# Side-chain swaps in a minibinder against human Rab-11B

The target was human Ras-related protein Rab-11B.

Target sequence: GTRDDEYDYLFKVVLIGDSGVGKSNLLSRFTRNEFNLESKSTIGVEFATRSIQVDGKTIKAQIWDTAGQERYRAITSAYYRGAVGALLVYDIAKHLTYENVERWLKELRDHADSNIVIMLVGNKSDLRHLRAVPTDEARAFAEKNNLSFIETSALDSTNVEEAFKNILTEIYRIVSQKQIADRAAHDESPGNNVVDISVPPTTDGQKPNKLQCC

Starting binder sequence: RRYITEEEFLMIKAIYMAMLRTLRRKKKNQMKEVDKKEAEGDEEGLLIAEDILENLVEAFADTWFEFREIRERYEREQAEANGGDPDAFRRVRR

Predicted starting complex, target first:
């Protein structure tokens, strides 16, 4: 059956990491090849969407992906605005992409909500190169930085859906626990600085009050 | 509850694709305007140009996601009309 917006939660998730680490391939695997390649033209923002079920709730993910070169501050700002999750991808065969993870974490701190959920994704994108980043090293790094961790294979889709499902589930649990706490504290504080840890509203699914372009 | 017909969906798709092409062109042109303001050292003009660019990116994304909602509804309605599993479209490859 159809409900108003056909989902209970709408989560924006960004895909970040160096170019060439397989972000587009991961996105293609997750969306079963339904992403729109025209968004990749000269400025390189791709979008995808998919829904999953968690605890009887339908969670719709809106995934944003870039070409990995964000020299325009305005594009970077739009990219991170409202994001509740980030998949930070490096290539397990390319140590430099792993070294750059710290730079990407700094970018998240500079532009994204401080509560954004981050998953470190070690992707295997090419058979021709041996592993350069040991799994235990990356897992320890993720643990030290309070990140979730998973290794994926763009070659055979191993763990690709699991990565997305795990981050969306983690976001859902945080959001649902905050809703319970807010209701217990007092139901409808006329709070103001609405932080977009935004529960995509069961209230309306209306697009946010982003802009009035007219 | 009225199902979207194929003819209606194709018309909606054409409209949305035209809007996305227009927004993409405006976004590309605005990137050039940002580059120009940066090269000229026009700090106030740069802030304005960047704000416009940010709004165009958001408008593009909003338009793209709106169309995807319509497409997903259409595909689900088609699956239901054929007696199929409404969730089957999640496995369809394009």
């Amino acid at each position: 059956g159809t409900r108003d917006d056909e989902y209970d939660y709408l989560f924006k998730v960004v895909l970040i990491g160096d170019s060439g680490v397989g972000k587009s391939n991961l996105l293609s695997r997750f969306t079963r090849n339904e992403f729109n390649l025209e968004s990749k033209s000269t400025i390189g923002v791709e979008f995808a969407t998919r829904s999953i079920q968690v605890d009887g709730k339908t969670i719709k993910a809106q995934i944003w992906d870039t070409a990995g070169q964000e020299r325009y501050r305005a594009i970077t700002s739009a990219y991170y605005r409202g994001a509740v999750g980030a998949l930070l991808v490096y290539d397990i065969a390319k140590h430099l992409t792993y070294e750059n993870v710290e730079r990407w974490l700094k970018e998240l701190r500079d532009h994204a909500d401080s509560n954004i959920v981050i998953m470190l994704v070690g992707n295997k994108s090419d058979l021709r190169h041996l592993r350069a980043v040991p799994t235990d090293e990356a897992r320890a790094f993720a643990e030290k930085n309070n990140l979730s961790f998973i290794e994926t294979s763009a070659l055979d889709s191993t763990n690709v859906e699991e990565a997305f499902k795990n981050i969306l589930t983690e976001i859902y649990r945080i959001v649902s626990q905050k809703q319970i706490a807010d209701r217990a504290a007092h139901d409808e504080s006329p709070g103001n600085n609405v932080v977009d840890i935004s529960v995509p509203p069961t209230t309306d699914g209306q697009k946010p009050n982003k802009l009035q372009c007219c | 509850r009225r199902y979207i017909t194929e003819e209606e969906f194709l018309m909606i798709k054409a409209i949305y694709m035209a809007m996305l092409r227009t927004l993409r062109r405006k976004k590309k042109n605005q990137m050039k305007e940002v580059d120009k303001k940066e090269a000229e050292g026009d700090e106030e003009g740069l802030l304005i140009a960047e704000d416009i660019l940010e709004n165009l990116v958001e408008a593009f994304a909003d338009t793209w996601f709106e169309f995807r909602e319509i497409r997903e509804r259409y595909e689900r309605e088609q699956a239901e009309a054929n007696g199929g599993d409404p969730d089957a479209f999640r496995r369809v490859r394009r």

All structures and binding effects described here were computed, and confirming them would take experiments.

## The surface around target Glu38 and Phe47

The first binder variant, with isoleucine in place of Arg24, glutamate in place of Asn55, methionine in place of Arg68 and aspartate in place of Glu69, seemed to help predicted binding. Salt bridges from the binder's arginines to target Glu38 and Glu34 disappeared, while Met68 lay against target Phe35 and Thr49 and Asp69 paired with target Lys60. Those arginine pairings were apparently dispensable, although no single swap could be credited. This variant became the parent sequence, the base for further swaps.

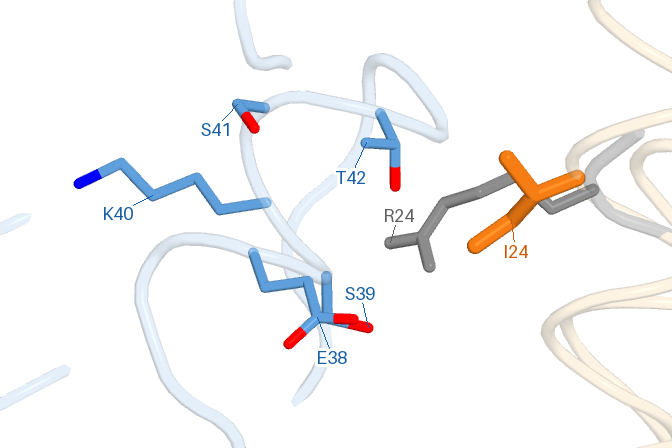
Isoleucine (orange) in place of binder Arg24 (gray), with target Glu38, Ser41 and Thr42 in blue. Only one of the repeated predictions is pictured each time, with dashes for its possible hydrogen bonds; the text counts only contacts that most of the models share.

Predicted binding with tryptophan in place of Phe60, isoleucine in place of Trp64 and lysine in place of Arg71 trailed that of the parent sequence. Trp60 reached target Val45, but the binder shifted, position 71 lost its salt bridge to target Glu34, and Lys27 lost hydrogen bonds. The larger ring may have fitted poorly beside target Phe47.

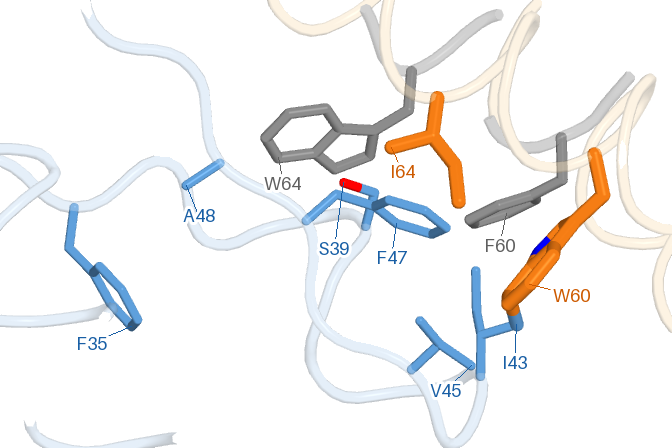
Tryptophan and isoleucine in place of binder Phe60 and Trp64, with target Ile43, Val45 and Phe47.

Aspartate in place of Leu47, lysine in place of Trp64 and leucine in place of Arg71 amounted to no real change in modelled binding. Asp47 and Lys64 formed salt bridges with target Arg73 and Glu46, respectively, perhaps offsetting the lost pairing with target Glu34. The parent sequence was kept.

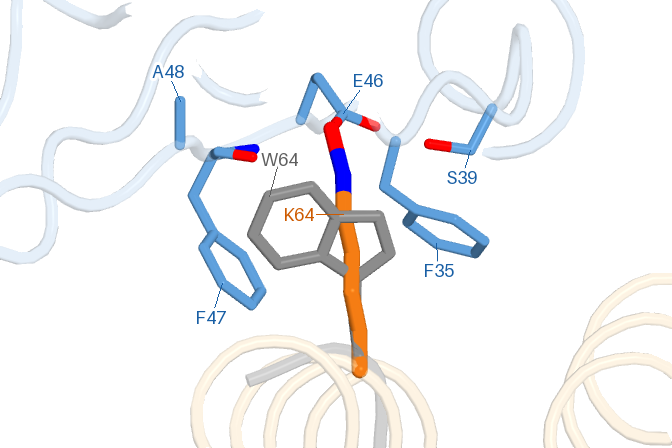
Lysine in place of binder Trp64, with target Phe35, Glu46 and Phe47.

## From target Ala78 across to Phe35

The computed affinity conferred by asparagine in place of both Leu20 and Glu54, with tryptophan in place of Val57, fell far below that of the parent sequence. No reliable bound arrangement emerged, so new contacts could not be assessed. Glu54 had bonded to target Ser77 and Arg81, and Val57 had sat against target Ala78, where a bulky indole plausibly lacked room.

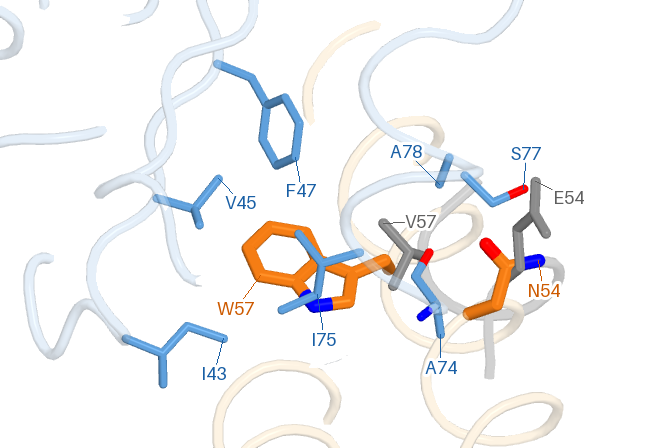
Asparagine and tryptophan in place of binder Glu54 and Val57, with target Ala74, Ser77 and Ala78.

Glutamine in place of Lys27, isoleucine in place of Leu53 and leucine in place of Trp64 seemed not to matter for predicted binding. Hydrogen bonds to target Ile43 and Gln69 were lost, and position 53 left target Tyr72. The repositioned binder brought Leu20, Arg21 and Ile24 against target Phe35, possibly compensating.

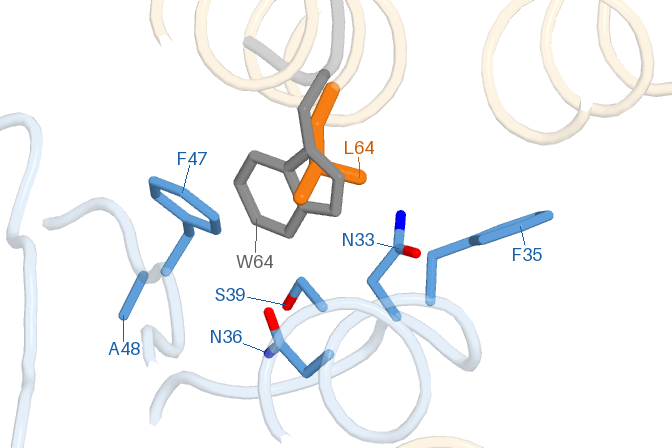
Leucine in place of binder Trp64, with target Asn33, Phe47 and Ala48.

Modelled binding with leucine in place of Glu58, tyrosine in place of Phe60 and arginine in place of Val92 slightly surpassed that of the parent sequence. Position 58 traded a salt bridge with target Arg81 for nonpolar contact with that residue and target Ala78, a reasonable fit given arginine's aliphatic stem. Tyr60 stayed on target Ile43 and Phe47, and Arg92 made no lasting contact. All three swaps were carried forward.

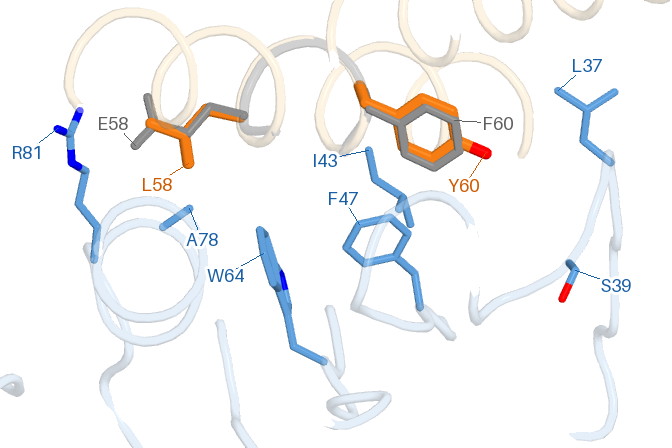
Tyrosine and leucine in place of binder Phe60 and Glu58, with target Ile43, Phe47, Ala78 and Arg81.

Aspartate in place of Lys28, leucine in place of Val34 and tyrosine in place of both Arg71 and Arg93 were neutral for predicted binding. Asp28 hydrogen-bonded to target Thr42, Leu34 remained on target Tyr72, and Tyr71 met target Phe35. These contacts may have balanced the hydrogen bonds to the target backbone that Lys27 and Glu50 lost as the binder moved.

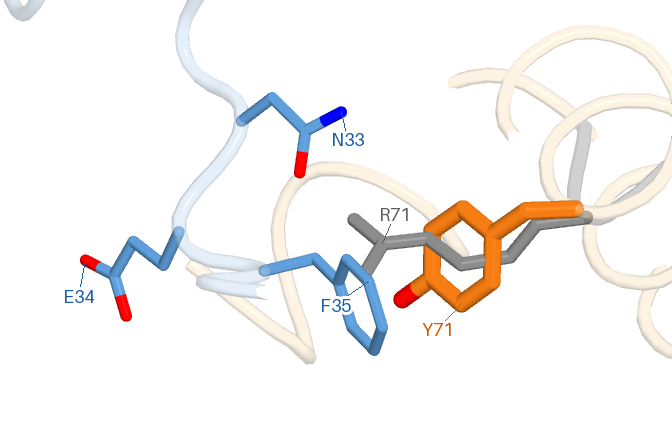
Tyrosine in place of binder Arg71, with target Asn33, Glu34 and Phe35.

The expected affinity conferred by histidine in place of Ile24, glutamine in place of Glu55 and leucine in place of Trp64 trailed that of the parent sequence. Position 24 moved from target Glu38 and Thr42 to Ile43, while Leu64 kept target Phe47 but lost Phe35 and Ala48. Because Leu64 had been tolerated earlier, the more polar histidine was a plausible cause.

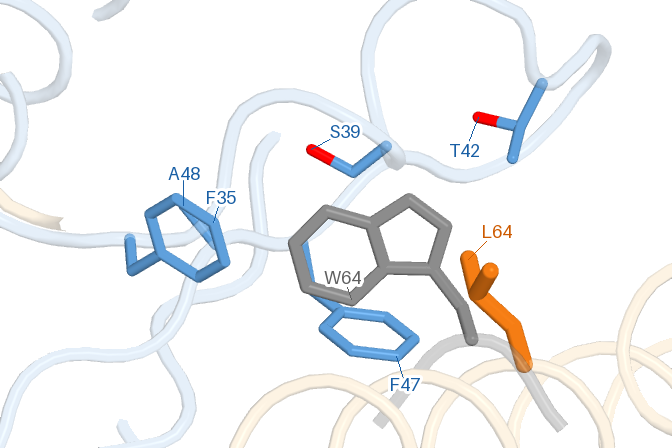
Leucine in place of binder Trp64, with target Phe35, Ser39 and Phe47.

Serine in place of Arg21, valine in place of Trp64, tyrosine in place of Phe65 and histidine in place of Arg76 appeared to make no difference to computed binding. Tyr65 preserved the ring's contacts with target Phe47, Thr49, Gln62 and Trp64 and added hydrogen bonds to the target backbone. Val64 still reached target Phe47, while position 76 exchanged a salt bridge with target Glu6 for contacts at the target's N-terminus.

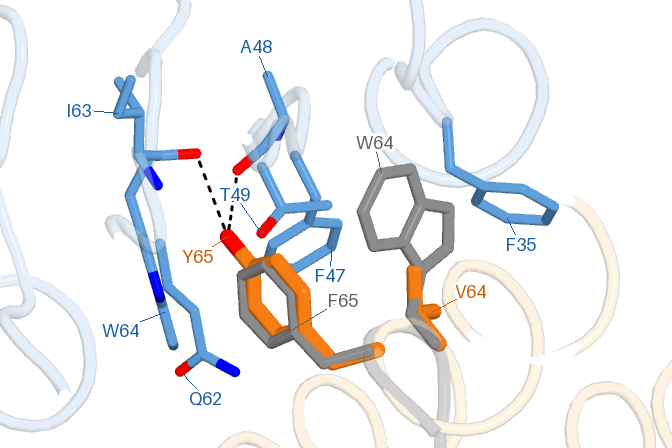
Tyrosine and valine in place of binder Phe65 and Trp64, with target Phe47, Thr49, Gln62 and Trp64.

Predicted binding with phenylalanine in place of Met17, isoleucine in place of Leu20, tyrosine in place of Leu58 and valine in place of Phe67 fell short of that of the parent sequence. Tyr58 added hydrogen bonds to target Lys12 and the backbone of target Ala78 and Arg81. However, positions 17 and 20 left target Leu37, and position 67 left target Phe35, hydrophobic losses that may have outweighed the new bonds.

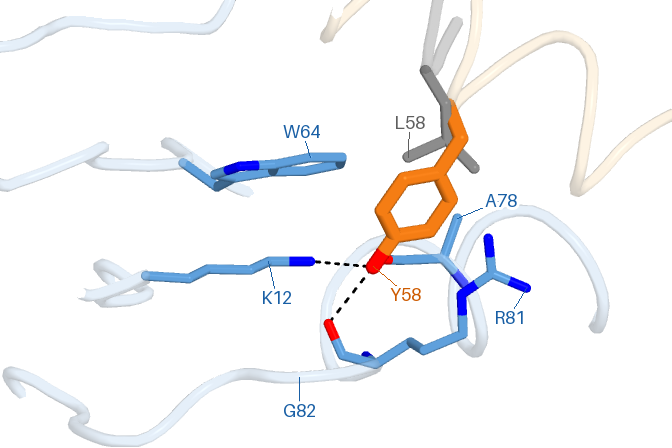
Tyrosine in place of binder Leu58, with target Lys12, Trp64, Ala78 and Arg81.

## Target Ile43 and the neighbouring strands

Lysine in place of Met17, isoleucine in place of Lys27 and glutamine in place of Glu50 together represented a gain for predicted binding. Ile27 lacked lysine's hydrogen bonds to the target backbone but gave target Ile43 a nonpolar partner. Gln50 kept the hydrogen bond to the backbone of target Ala74. The binder resettled with Lys17 on target Phe35, Val57 on target Ile43 and Lys13 paired with target Glu34. Better nonpolar cover of target Ile43 may have contributed, and this variant became the parent sequence.

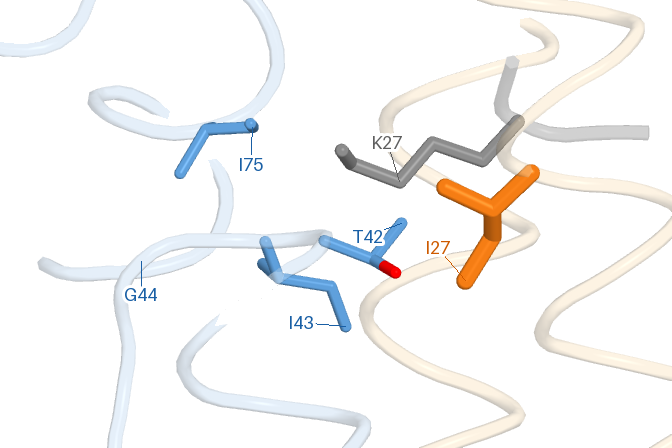
Isoleucine in place of binder Lys27, with target Thr42, Ile43, Gly44 and Ile75.

The computed affinity conferred by glutamate in place of Lys28, serine in place of Glu66 and glycine in place of both Ala61 and Pro86 roughly equalled that of the parent sequence. Gly61 only grazed target Phe47 and Trp64, where alanine's methyl group had rested, while Glu28 gained a hydrogen bond to target Thr42. Positions 66 and 86 made no persistent contact before or after.

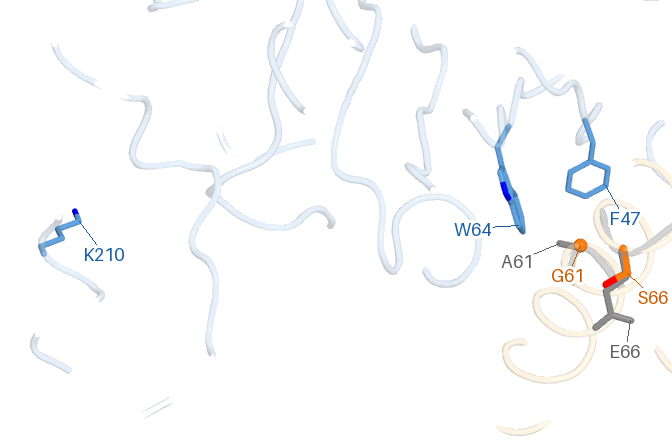
Glycine and serine in place of binder Ala61 and Glu66, with target Phe47, Trp64 and Lys210.

Aspartate in place of Glu55, isoleucine in place of Tyr60, valine in place of Asp62 and tyrosine in place of Arg71 seemed not to affect modelled binding. Position 55 lost its salt bridge to target Arg81, and position 60 its hydrogen bond to the backbone of target Phe35. Ile60 still covered target Ile43 and Phe47, suggesting that nonpolar contact sufficed there.

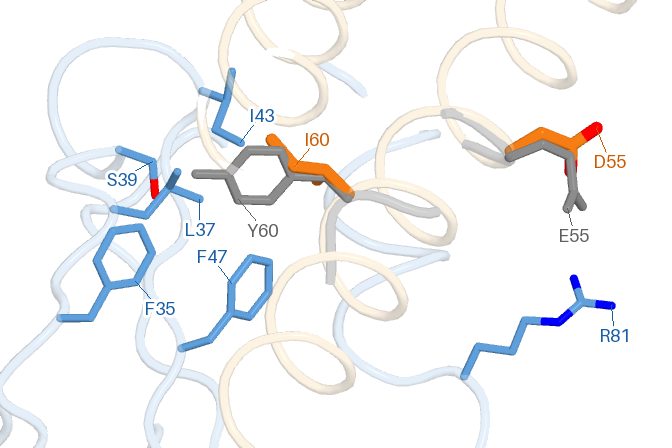
Isoleucine and aspartate in place of binder Tyr60 and Glu55, with target Ile43, Phe47 and Arg81.

Predicted binding with arginine in place of Ile24, valine in place of Asp35 and threonine in place of Phe65 trailed that of the parent sequence. Thr65 offered only a hydrogen bond to target Gln62, where the ring had also spanned target Phe47, Thr49 and Trp64. Val35 could not keep the salt bridge to target Arg71 or the hydrogen bond to target Tyr72, and position 24 lost target Ile43. Any of these losses could have mattered.

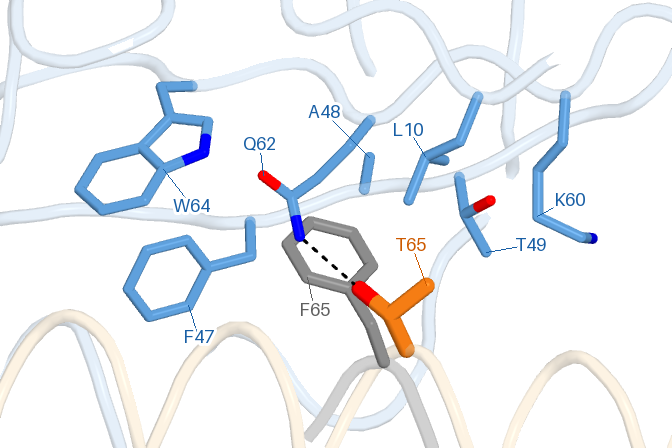
Threonine in place of binder Phe65, with target Phe47, Thr49, Gln62 and Trp64.

## The flanks at target Asn33, Lys60 and Ala74

Aspartate in place of Leu47, alanine in place of Trp64 and isoleucine in place of Arg71 left expected binding about level. Binder Trp64 had touched target Arg32, Asn33, Asn36, Phe47 and Ala48, whereas Ala64 met only target Phe35. The contacts did not readily explain why so extensive a loss was tolerated.

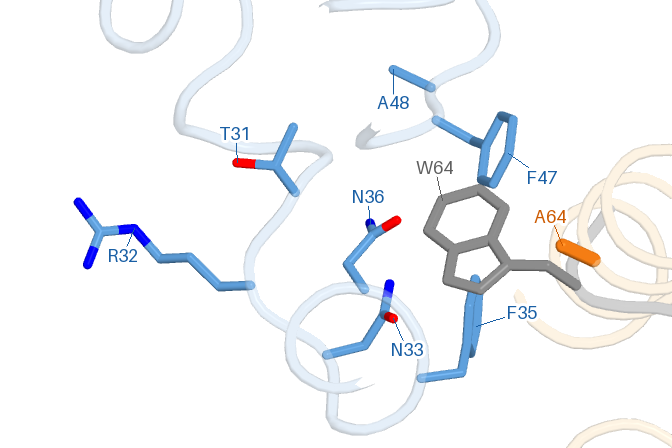
Alanine in place of binder Trp64, with target Asn33, Phe35, Asn36 and Phe47.

The modelled affinity conferred by isoleucine in place of Lys28, tryptophan in place of Leu53 and tyrosine in place of Asp69 lagged far behind that of the parent sequence. Position 69 lost its salt bridge to target Lys60 and met target Thr2 and Asp5 instead. Trp53 reached target Ile75 as well as Tyr72 and Ala74, but the binder shifted and Ile24 left target Glu38 and Thr42. Crowding at position 53 or the lost charge pair may have been responsible.

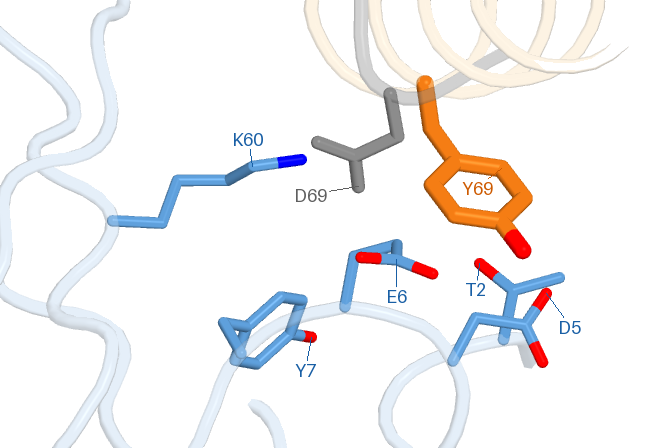
Tyrosine in place of binder Asp69, with target Thr2, Asp5 and Lys60.

Leucine in place of Lys28, tyrosine in place of Val34 and phenylalanine in place of Glu54 seemed not to matter for predicted binding. Phe54 lay along target Ala74, Ser77, Ala78 and Arg81 without glutamate's polar bonds, Tyr34 stayed on target Tyr72, and Leu28 met target Ile43. This tolerance hinted that the earlier large loss with Asn54 owed more to its companions, particularly Trp57.

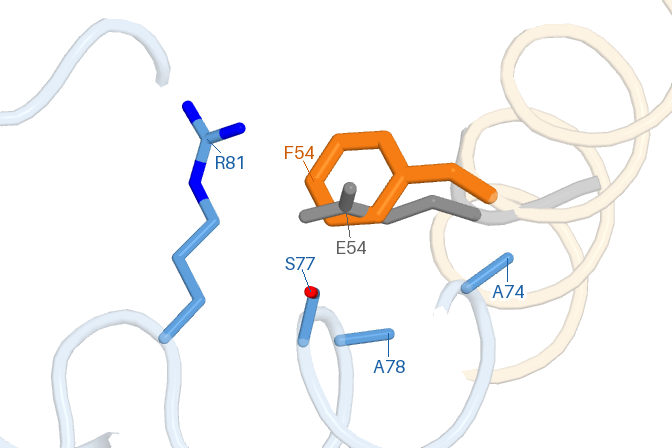
Phenylalanine in place of binder Glu54, with target Ala74, Ser77, Ala78 and Arg81.

## The interface as a whole

The best design carried Lys17, Ile24, Ile27, Gln50, Glu55, Leu58, Tyr60, Met68, Asp69 and Arg92, and its predicted binding was far better than that of the starting binder.

Final binder sequence: RRYITEEEFLMIKAIYKAMLRTLIRKIKNQMKEVDKKEAEGDEEGLLIAQDILEELVLAYADTWFEFMDIRERYEREQAEANGGDPDAFRRRRR

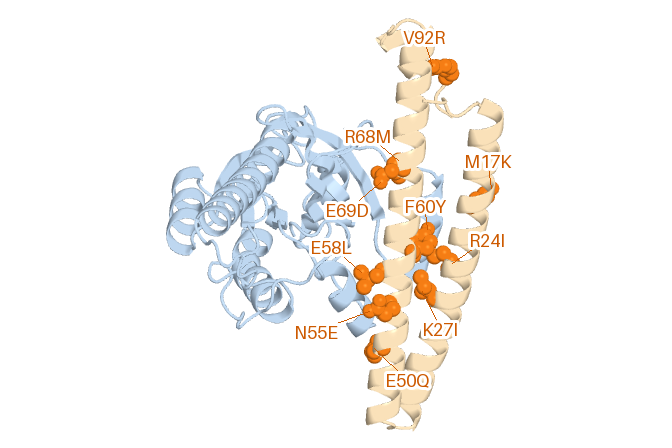
The final complex, with the target pale blue, the binder pale orange and side chains that differ from the start as orange spheres.

Because swaps came in groups, preferences at single positions remained inferences. The predictions favored a nonpolar core: isoleucine at binder positions 24 and 27 against target Ile43, an aromatic ring at 65 over target Phe47 and Trp64, and tyrosine or a moderately sized hydrophobic residue at 60. Along target Tyr72 to Arg81, they favored aliphatic side chains at binder positions 53, 57 and 58. Around this core, the best design kept Asp35 paired with target Arg71, Asp69 paired with target Lys60, and Phe67 against target Phe35.

Binder positions 28, 64 and 71 accepted varied chemistry, and extra hydrogen bonds did not reliably improve predicted binding. The predictions favored avoiding tryptophan at 53, 57 and 60, tyrosine at 58 and 69, arginine or histidine at 24, and removal of the ring at 65 or the carboxylate at 35.